# Antibody edits at the interface with a DUF1059 protein

Target, a DUF1059 domain-containing protein from Chloroflexota: MLIRYSCKDMGLTCQFFVKGVTLEEVTKMAFDHVMEKHQDQFNNIQTEAEIERMQQALARSTRVVPG

Starting antibody Fv, numbered sequentially along each chain: VH: EVQLVESGGGLVQPGGSLRLSCAASGFTLGLYKMNWVRQAPGKGLEWVGEIFDSGFFETTHYAESVKGRFTISRDDSKNSLYLQMNSLKTEDTAVYYCARDPWVTDQDTGEWINENPWGQGTTVTVSS VL: DIVMTQTPLSLSVTPGQPASISCKSSQSLVSGDGFTYLNWVLQKPGQSPQRLIYEGSNRDSGVPDRFSGSGSGTDFTLKISRVEAEDVGVYYCMQDYDNWTFGQGTKLEIK

This is the structural model for those sequences.
Amino acid sequence: MLIRYSCKDMGLTCQFFVKGVTLEEVTKMAFDHVMEKHQDQFNNIQTEAEIERMQQALARSTRVVPG
Amino acid sequence: EVQLVESGGGLVQPGGSLRLSCAASGFTLGLYKMNWVRQAPGKGLEWVGEIFDSGFFETTHYAESVKGRFTISRDDSKNSLYLQMNSLKTEDTAVYYCARDPWVTDQDTGEWINENPWGQGTTVTVSS
Amino acid sequence: DIVMTQTPLSLSVTPGQPASISCKSSQSLVSGDGFTYLNWVLQKPGQSPQRLIYEGSNRDSGVPDRFSGSGSGTDFTLKISRVEAEDVGVYYCMQDYDNWTFGQGTKLEIK
Repeated sequence: MLIRYSCKDMGLTCQFFVKGVTLEEVTKMAFDHVMEKHQDQFNNIQTEAEIERMQQALARSTRVVPG
Repeated sequence: EVQLVESGGGLVQPGGSLRLSCAASGFTLGLYKMNWVRQAPGKGLEWVGEIFDSGFFETTHYAESVKGRFTISRDDSKNSLYLQMNSLKTEDTAVYYCARDPWVTDQDTGEWINENPWGQGTTVTVSS
Repeated sequence: DIVMTQTPLSLSVTPGQPASISCKSSQSLVSGDGFTYLNWVLQKPGQSPQRLIYEGSNRDSGVPDRFSGSGSGTDFTLKISRVEAEDVGVYYCMQDYDNWTFGQGTKLEIK
């Protein structure tokens, strides 16, 4: 079983997806992608509270898939 | 037990307004993307719109047929979802359901959830 | 919008016989990693809709194994190996690739 993030499930117009073994691993990879490639849509993510809300949205944009 | 209960339907004249409610129990509504779906008498299911969780600053999207007339909102203190319907048309006559988008991971509990609960529906009749 | 087209729109089936419902989407529902954004929803008489199948072929909890989903790309099928009286209702395919779009529905009746 793997955890799958996709930008499409996040509500972004992007074909990025990533799979990993743990939620922590996948959300970290997803966060790095979003902050690098979608910064024009998320340029207000600077405070600890905003980062937490972003991490929450990333986690909810995951699904469990076959490994 | 996860449950969604719609209310607020009724008879209204064209051009009027109604506000539908969807009360959630057994889960925290604001952590999930939520949807409204309607079904006209004798017809199939039609998606009305969605509201994202708080991580998207409560972003909303709407079907073209209702855009500009309907507004989806949420009240976390009441664990409730709302559909404000303005400028109602006879074509809006339907049973309205709220439905939770599937969610695979609860960040707070670590539990894997993949359920798609629907409410029982509330009936809106738009007639002169 | 992604258009979902179901066939047939109605079925009348003798109990114990198989049933098959086809669903076609106006564009691929399969992402680059093979994830399938196709669901099957059943609305029994007088009840709210309930999901039966998610991600093309996975049964929801409590759904009997006589229900199976298959297909890829734009063509999907729901099969019931042996129809029972409790299976009556309207079956919808539904995509969740971009918003939600439903097929027209297939009404299943017992004859």

All structures and binding outcomes here are computed predictions, not measurements.

## The heavy-chain CDR-H3 loop

Problem: Is heavy-chain W112M predicted to strengthen or weaken binding?

Solution: Neither; predicted binding stays about the same. Methionine keeps tryptophan's contact with target V64 and adds I3, so either seems to suit these hydrophobic strand residues. The starting design remains the template, the best design so far.

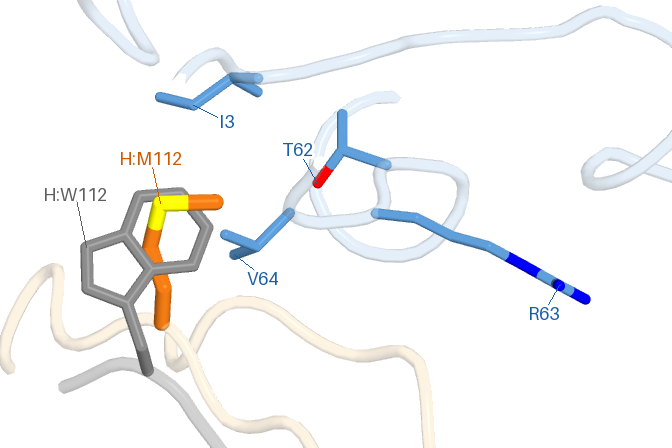
Heavy-chain W112M, with the old side chain gray, the new one orange and target I3, T62, R63 and V64 blue. Here and below, any dashes link polar atoms that lie close in one sampled model; a bond that most other predictions lack is treated as absent in the text.

Problem: Heavy-chain T105Y: good or bad for binding?

Solution: Good; predicted affinity rises sharply. Threonine touches target L23 and hydrogen-bonds to T62. Tyrosine keeps L23, reaches helical A59 and R60, and forms a backbone-to-backbone hydrogen bond with R60, while heavy-chain W112 now bonds to T62. The ring probably fills this site better. This variant becomes the template.

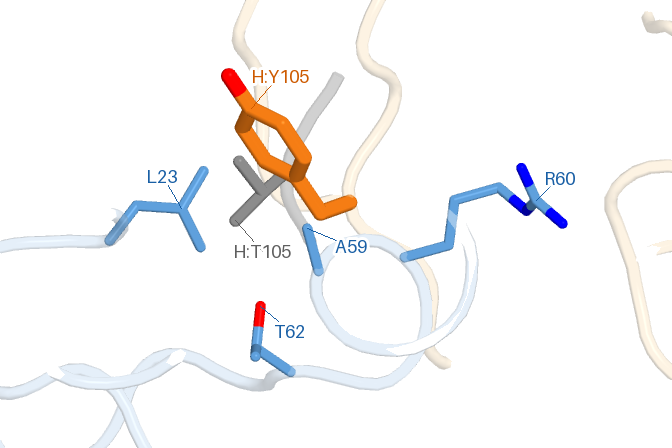
Heavy-chain T105Y with target L23, A59, R60 and T62.

## Around the target's arginines

Problem: Is binding enhanced by light-chain D33Y?

Solution: No, predicted binding is greatly diminished. Aspartate lies against target R4 and F17 and forms a salt bridge with R4. Tyrosine cannot be placed reliably, so losing that charge pair is only a likely cause.

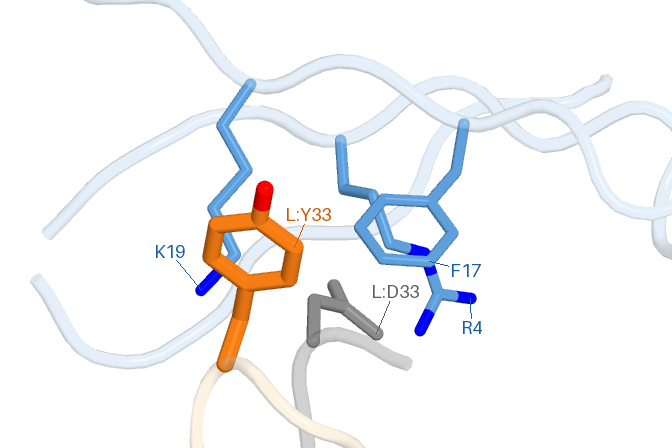
Light-chain D33Y with target R4, F17 and K19.

Problem: Is the heavy-chain V104D variant a tighter or looser binder than the template?

Solution: Looser, as modelled. Both residues rest against target R60, and aspartate gains no salt bridge. It may cost more to strip water from the carboxylate than the contact repays.

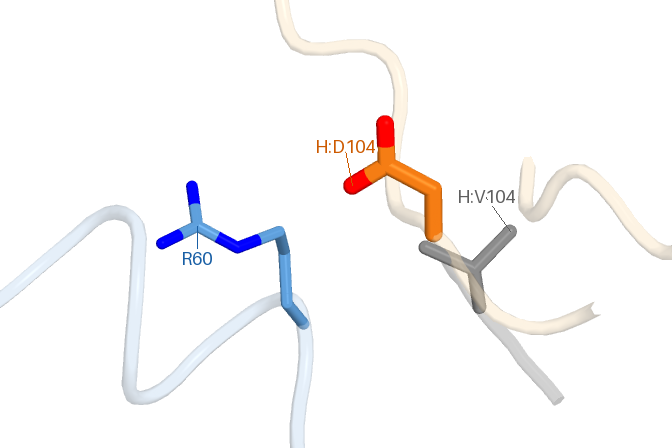
Heavy-chain V104D with target R60.

Problem: Does heavy-chain F52T with light-chain F35D and Y97K compromise binding?

Solution: Yes, predicted binding falls. Heavy-chain position 52 loses target M10 and only grazes G11. Light-chain position 35 trades packing against target R4, R63 and V65 for an R4 salt bridge. Light-chain K97 loses the hydrogen bond to target Q15 and scarcely reaches K8. Losing three rings plausibly outweighs the new charge pairing.

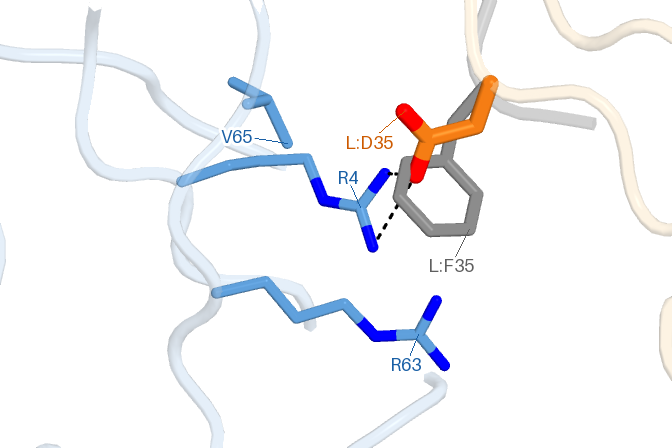
Light-chain F35D with target R4, R63 and V65.

Problem: Do heavy-chain S54N and Q107L with light-chain F35V strengthen or weaken binding?

Solution: They are predicted to strengthen it greatly. Serine has no steady contact, whereas heavy-chain N54 touches target M10 and hydrogen-bonds to its backbone. Heavy-chain L107 keeps target Q56 and adds R60, whose long aliphatic stem could suit leucine. Light-chain V35 keeps only target R63, which gains a salt bridge with light-chain E55; heavy-chain D53 loses its bridge to R60. The edits cannot be credited separately, and all three enter the template.

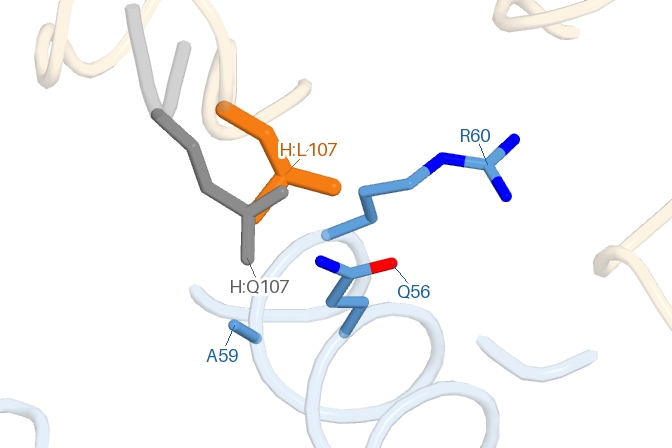
Heavy-chain Q107L with target Q56, A59 and R60.

Problem: Is binding enhanced by heavy-chain W103D?

Solution: No, predicted binding is essentially unaltered. Aspartate keeps tryptophan's contact with target R63 and adds a salt bridge, while heavy-chain Y105 loses its packing against target R60. These effects may cancel, and the template keeps tryptophan.

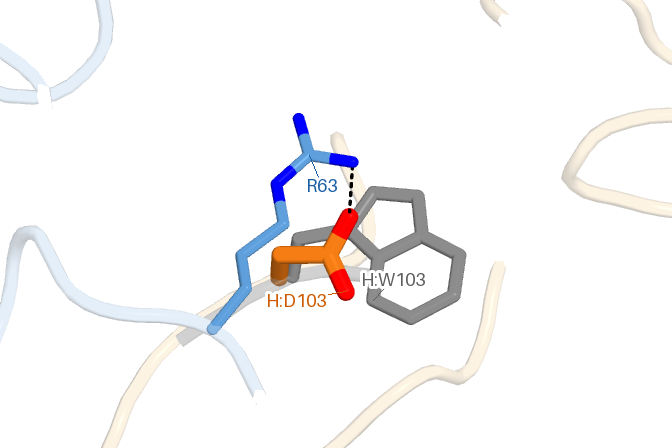
Heavy-chain W103D with target R63.

## CDR-H2 and the target's M10 loop

Problem: Do heavy-chain F52Y, F56H and L107T make a tighter or looser binder?

Solution: Looser, by prediction. Heavy-chain position 52 shifts from target M10 to G11. Heavy-chain H56 leaves the patch of target F42, I45, R53, M54 and A57 to bond with the M10 backbone, which heavy-chain N54 releases. Heavy-chain T107 drops target Q56 but hydrogen-bonds to R60. The new polar contacts apparently cannot replace the hydrophobic packing.

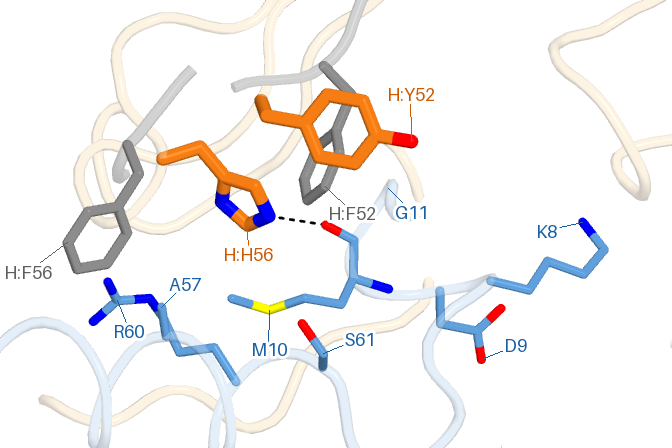
Heavy-chain F56H and F52Y with target residues including M10, G11, A57 and R60.

Problem: Does heavy-chain F56W with light-chain V35Q and Y37D compromise binding?

Solution: Yes, predicted binding falls steeply. Tryptophan covers much the same patch, exchanging target A57 for E50. Glutamine replaces valine's packing against target R63 with hydrogen bonds to R4 and R63. Aspartate swaps tyrosine's hydrogen bond to target R4 for a K8 salt bridge. These contacts do not explain so large a loss.

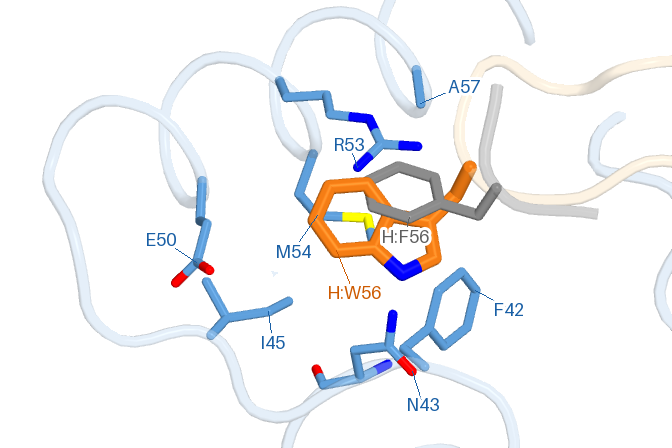
Heavy-chain F56W with target residues including F42, I45, E50, R53 and M54.

Problem: Does heavy-chain N54R strengthen or weaken binding?

Solution: It is predicted to weaken it greatly. Arginine loses asparagine's packing and hydrogen bond with target M10 and only brushes R53. Heavy-chain G55 and F56 also lose target R53, suggesting that a long cation near this arginine unsettles the loop.

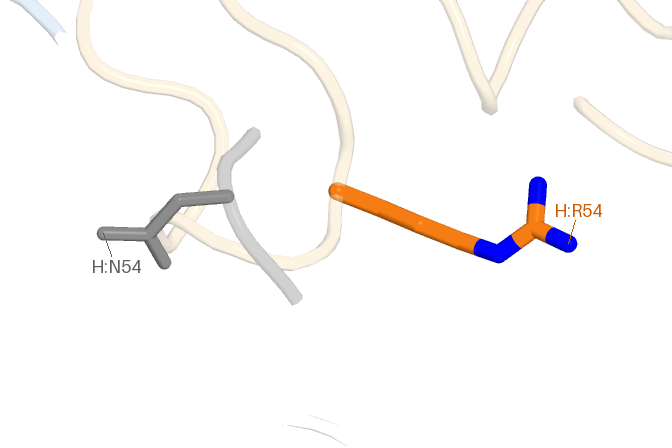
Heavy-chain N54R, with the old binder overlaid on the new pose and no target residue close enough to draw.

## The target's strands

Problem: Heavy-chain W103T, L107I and W112I: good or bad for binding?

Solution: Bad; predicted binding drops sharply. Heavy-chain T103 leaves target R63 and skims A59 and R60, while heavy-chain I107 hardly reaches target Q56 and R60. Heavy-chain position 112 loses target I3, L23, R63 and the T62 hydrogen bond, just grazing V64. The three beta-branched residues probably cover too little surface.

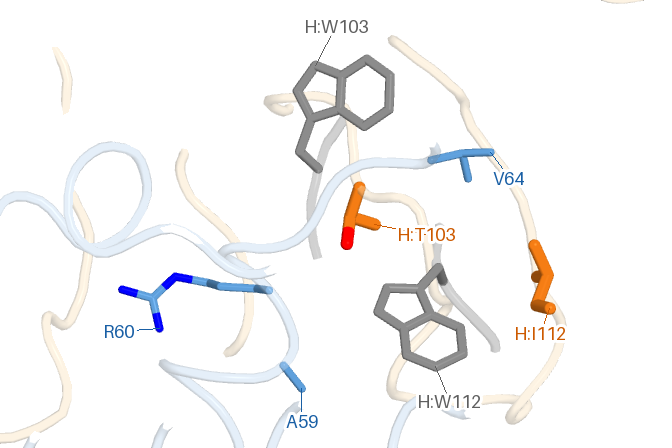
Heavy-chain W112I and W103T with target A59, R60 and V64, the old binder overlaid on the new pose.

Problem: Is binding enhanced by light-chain E55D?

Solution: No, predicted binding is about unchanged. The shorter acid loses glutamate's salt bridge with target R63, which suggests that this bridge contributes little. The template keeps glutamate.

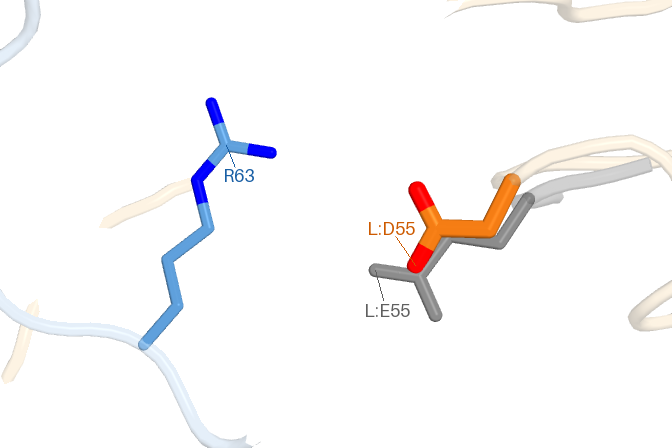
Light-chain E55D with target R63.

Problem: Do heavy-chain V104Y, Y105L and W112L make a tighter or looser binder?

Solution: Far looser, as modelled. Heavy-chain position 104 still meets target R60. Heavy-chain L105 keeps target L23 and A59 but loses R60 and its backbone bond, and heavy-chain L112 retains only target I3 and V64. The two lost rings are plausible causes, though this step isolates neither.

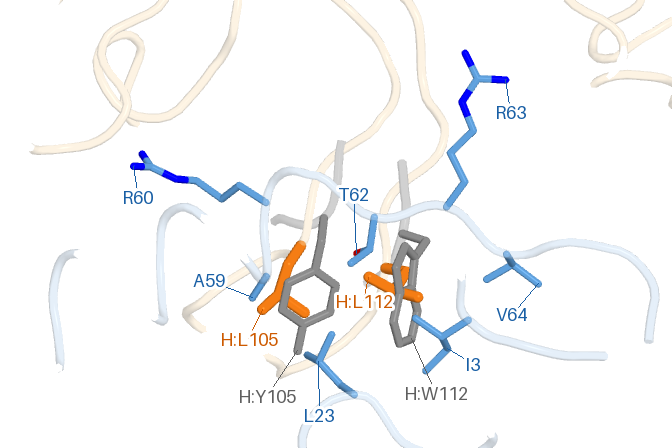
Heavy-chain W112L and Y105L with target I3, L23, A59, R60, T62, R63 and V64.

Problem: Does light-chain D33M compromise binding?

Solution: Yes, the predicted loss is large. Methionine keeps target F17 and gains packing and a backbone hydrogen bond with K19, but gives up R4. Together with the tyrosine result, this points to the R4 salt bridge as aspartate's main contribution.

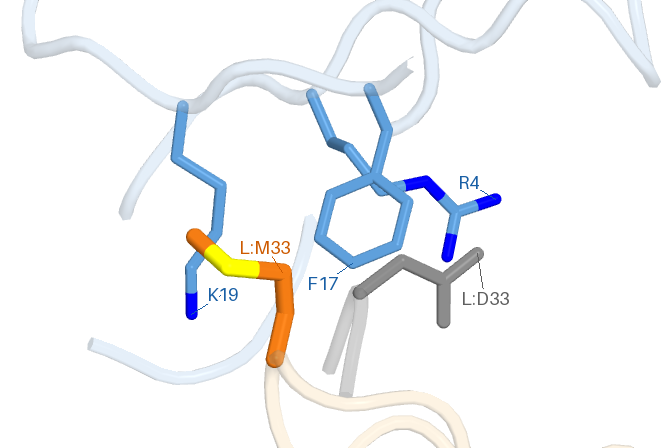
Light-chain D33M with target R4, F17 and K19.

## The target's helices

Problem: Does heavy-chain V104L strengthen or weaken binding?

Solution: It is predicted to strengthen it. Both residues lie against target R60, while heavy-chain F52 gains target G11 and heavy-chain F57 gains target Q41. Leucine may fit more snugly, but other contacts disappear and the cause is unclear. The edit enters the template.

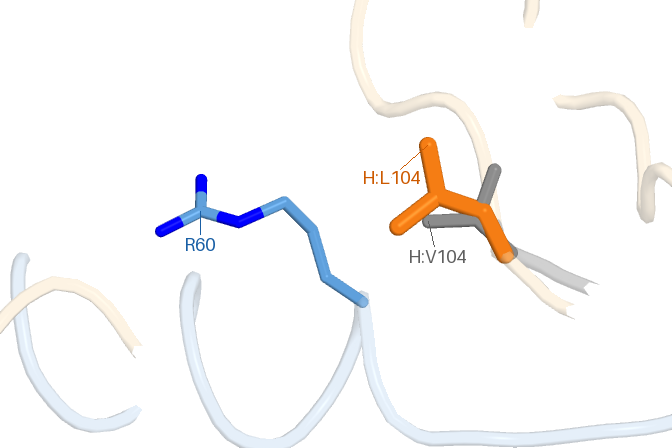
Heavy-chain V104L with target R60.

Problem: Heavy-chain F57N and L104D with light-chain Y97Q: good or bad for binding?

Solution: Bad; predicted binding drops. Asparagine gives up most of phenylalanine's packing against target L12, Q41 and F42. Aspartate replaces leucine's packing with a salt bridge to target R60, but heavy-chain Y105 loses its hold there. Glutamine exchanges a hydrogen bond to target Q15 for a backbone bond with K8. Polar gains again seem too small to cover lost packing.

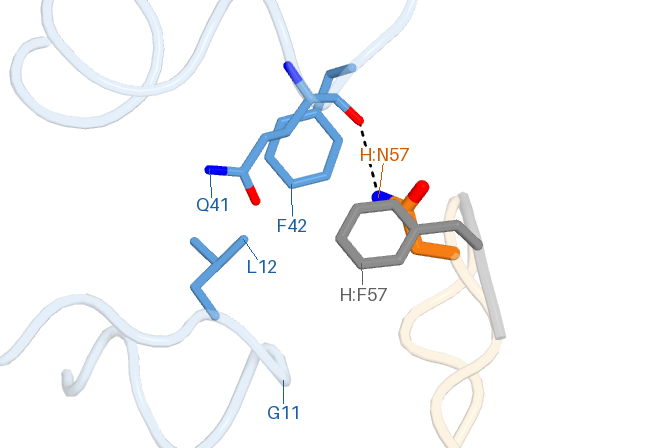
Heavy-chain F57N with target G11, L12, Q41 and F42.

Problem: Is binding enhanced by heavy-chain Y105W?

Solution: No, predicted binding is diminished. Tryptophan still covers target L23, A59 and R60, but the backbone bond with R60 disappears. The larger ring may push the loop out of position.

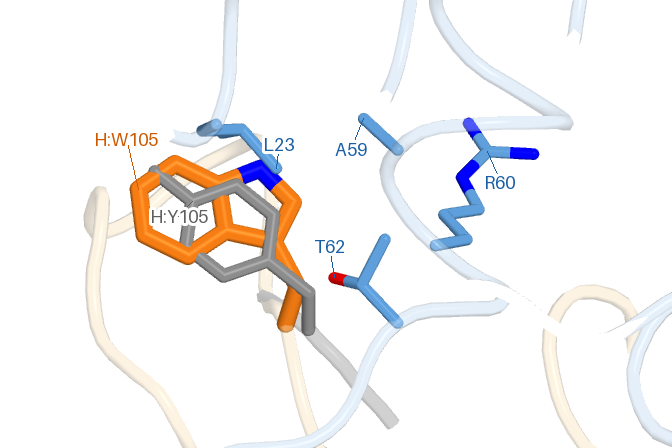
Heavy-chain Y105W with target L23, A59, R60 and T62.

## The whole interface

The best design carries heavy-chain S54N, V104L, T105Y and Q107L with light-chain F35V. It is predicted to bind far better than the start, with a confidently modelled interface.

Its sequence: VH: EVQLVESGGGLVQPGGSLRLSCAASGFTLGLYKMNWVRQAPGKGLEWVGEIFDNGFFETTHYAESVKGRFTISRDDSKNSLYLQMNSLKTEDTAVYYCARDPWLYDLDTGEWINENPWGQGTTVTVSS VL: DIVMTQTPLSLSVTPGQPASISCKSSQSLVSGDGVTYLNWVLQKPGQSPQRLIYEGSNRDSGVPDRFSGSGSGTDFTLKISRVEAEDVGVYYCMQDYDNWTFGQGTKLEIK

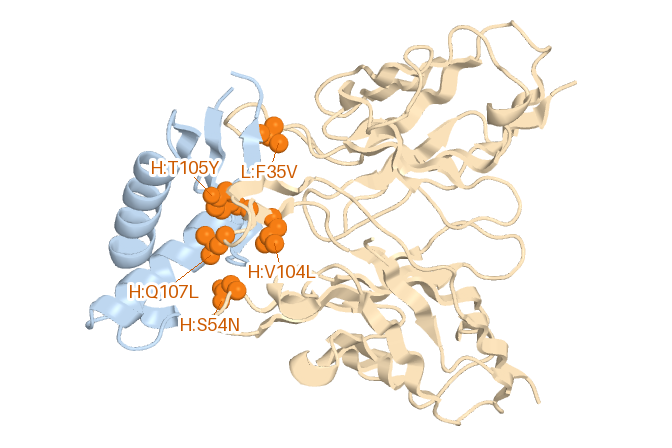
The final complex, with the target pale blue, the binder pale orange and side chains that differ from the start as orange spheres.

Around target R60, the predictions favor packing: tyrosine at heavy-chain 105 over threonine or tryptophan, and leucine at heavy-chain 104 over valine or aspartate. Opposite target R4, they favor the negative charge of light-chain D33. At the target M10 backbone, they favor the compact, polar heavy-chain N54 over arginine.

Grouped edits give less certain support to heavy-chain L107 beside target R60, heavy-chain F52 at target M10, and heavy-chain F56 and F57 around target F42. Heavy-chain W103D and W112M and light-chain E55D are each tolerated in the template where they are tried.

The predictions argue against removing the acid facing target R4, shrinking several aromatic residues at once, or sacrificing broad packing for an extra salt bridge.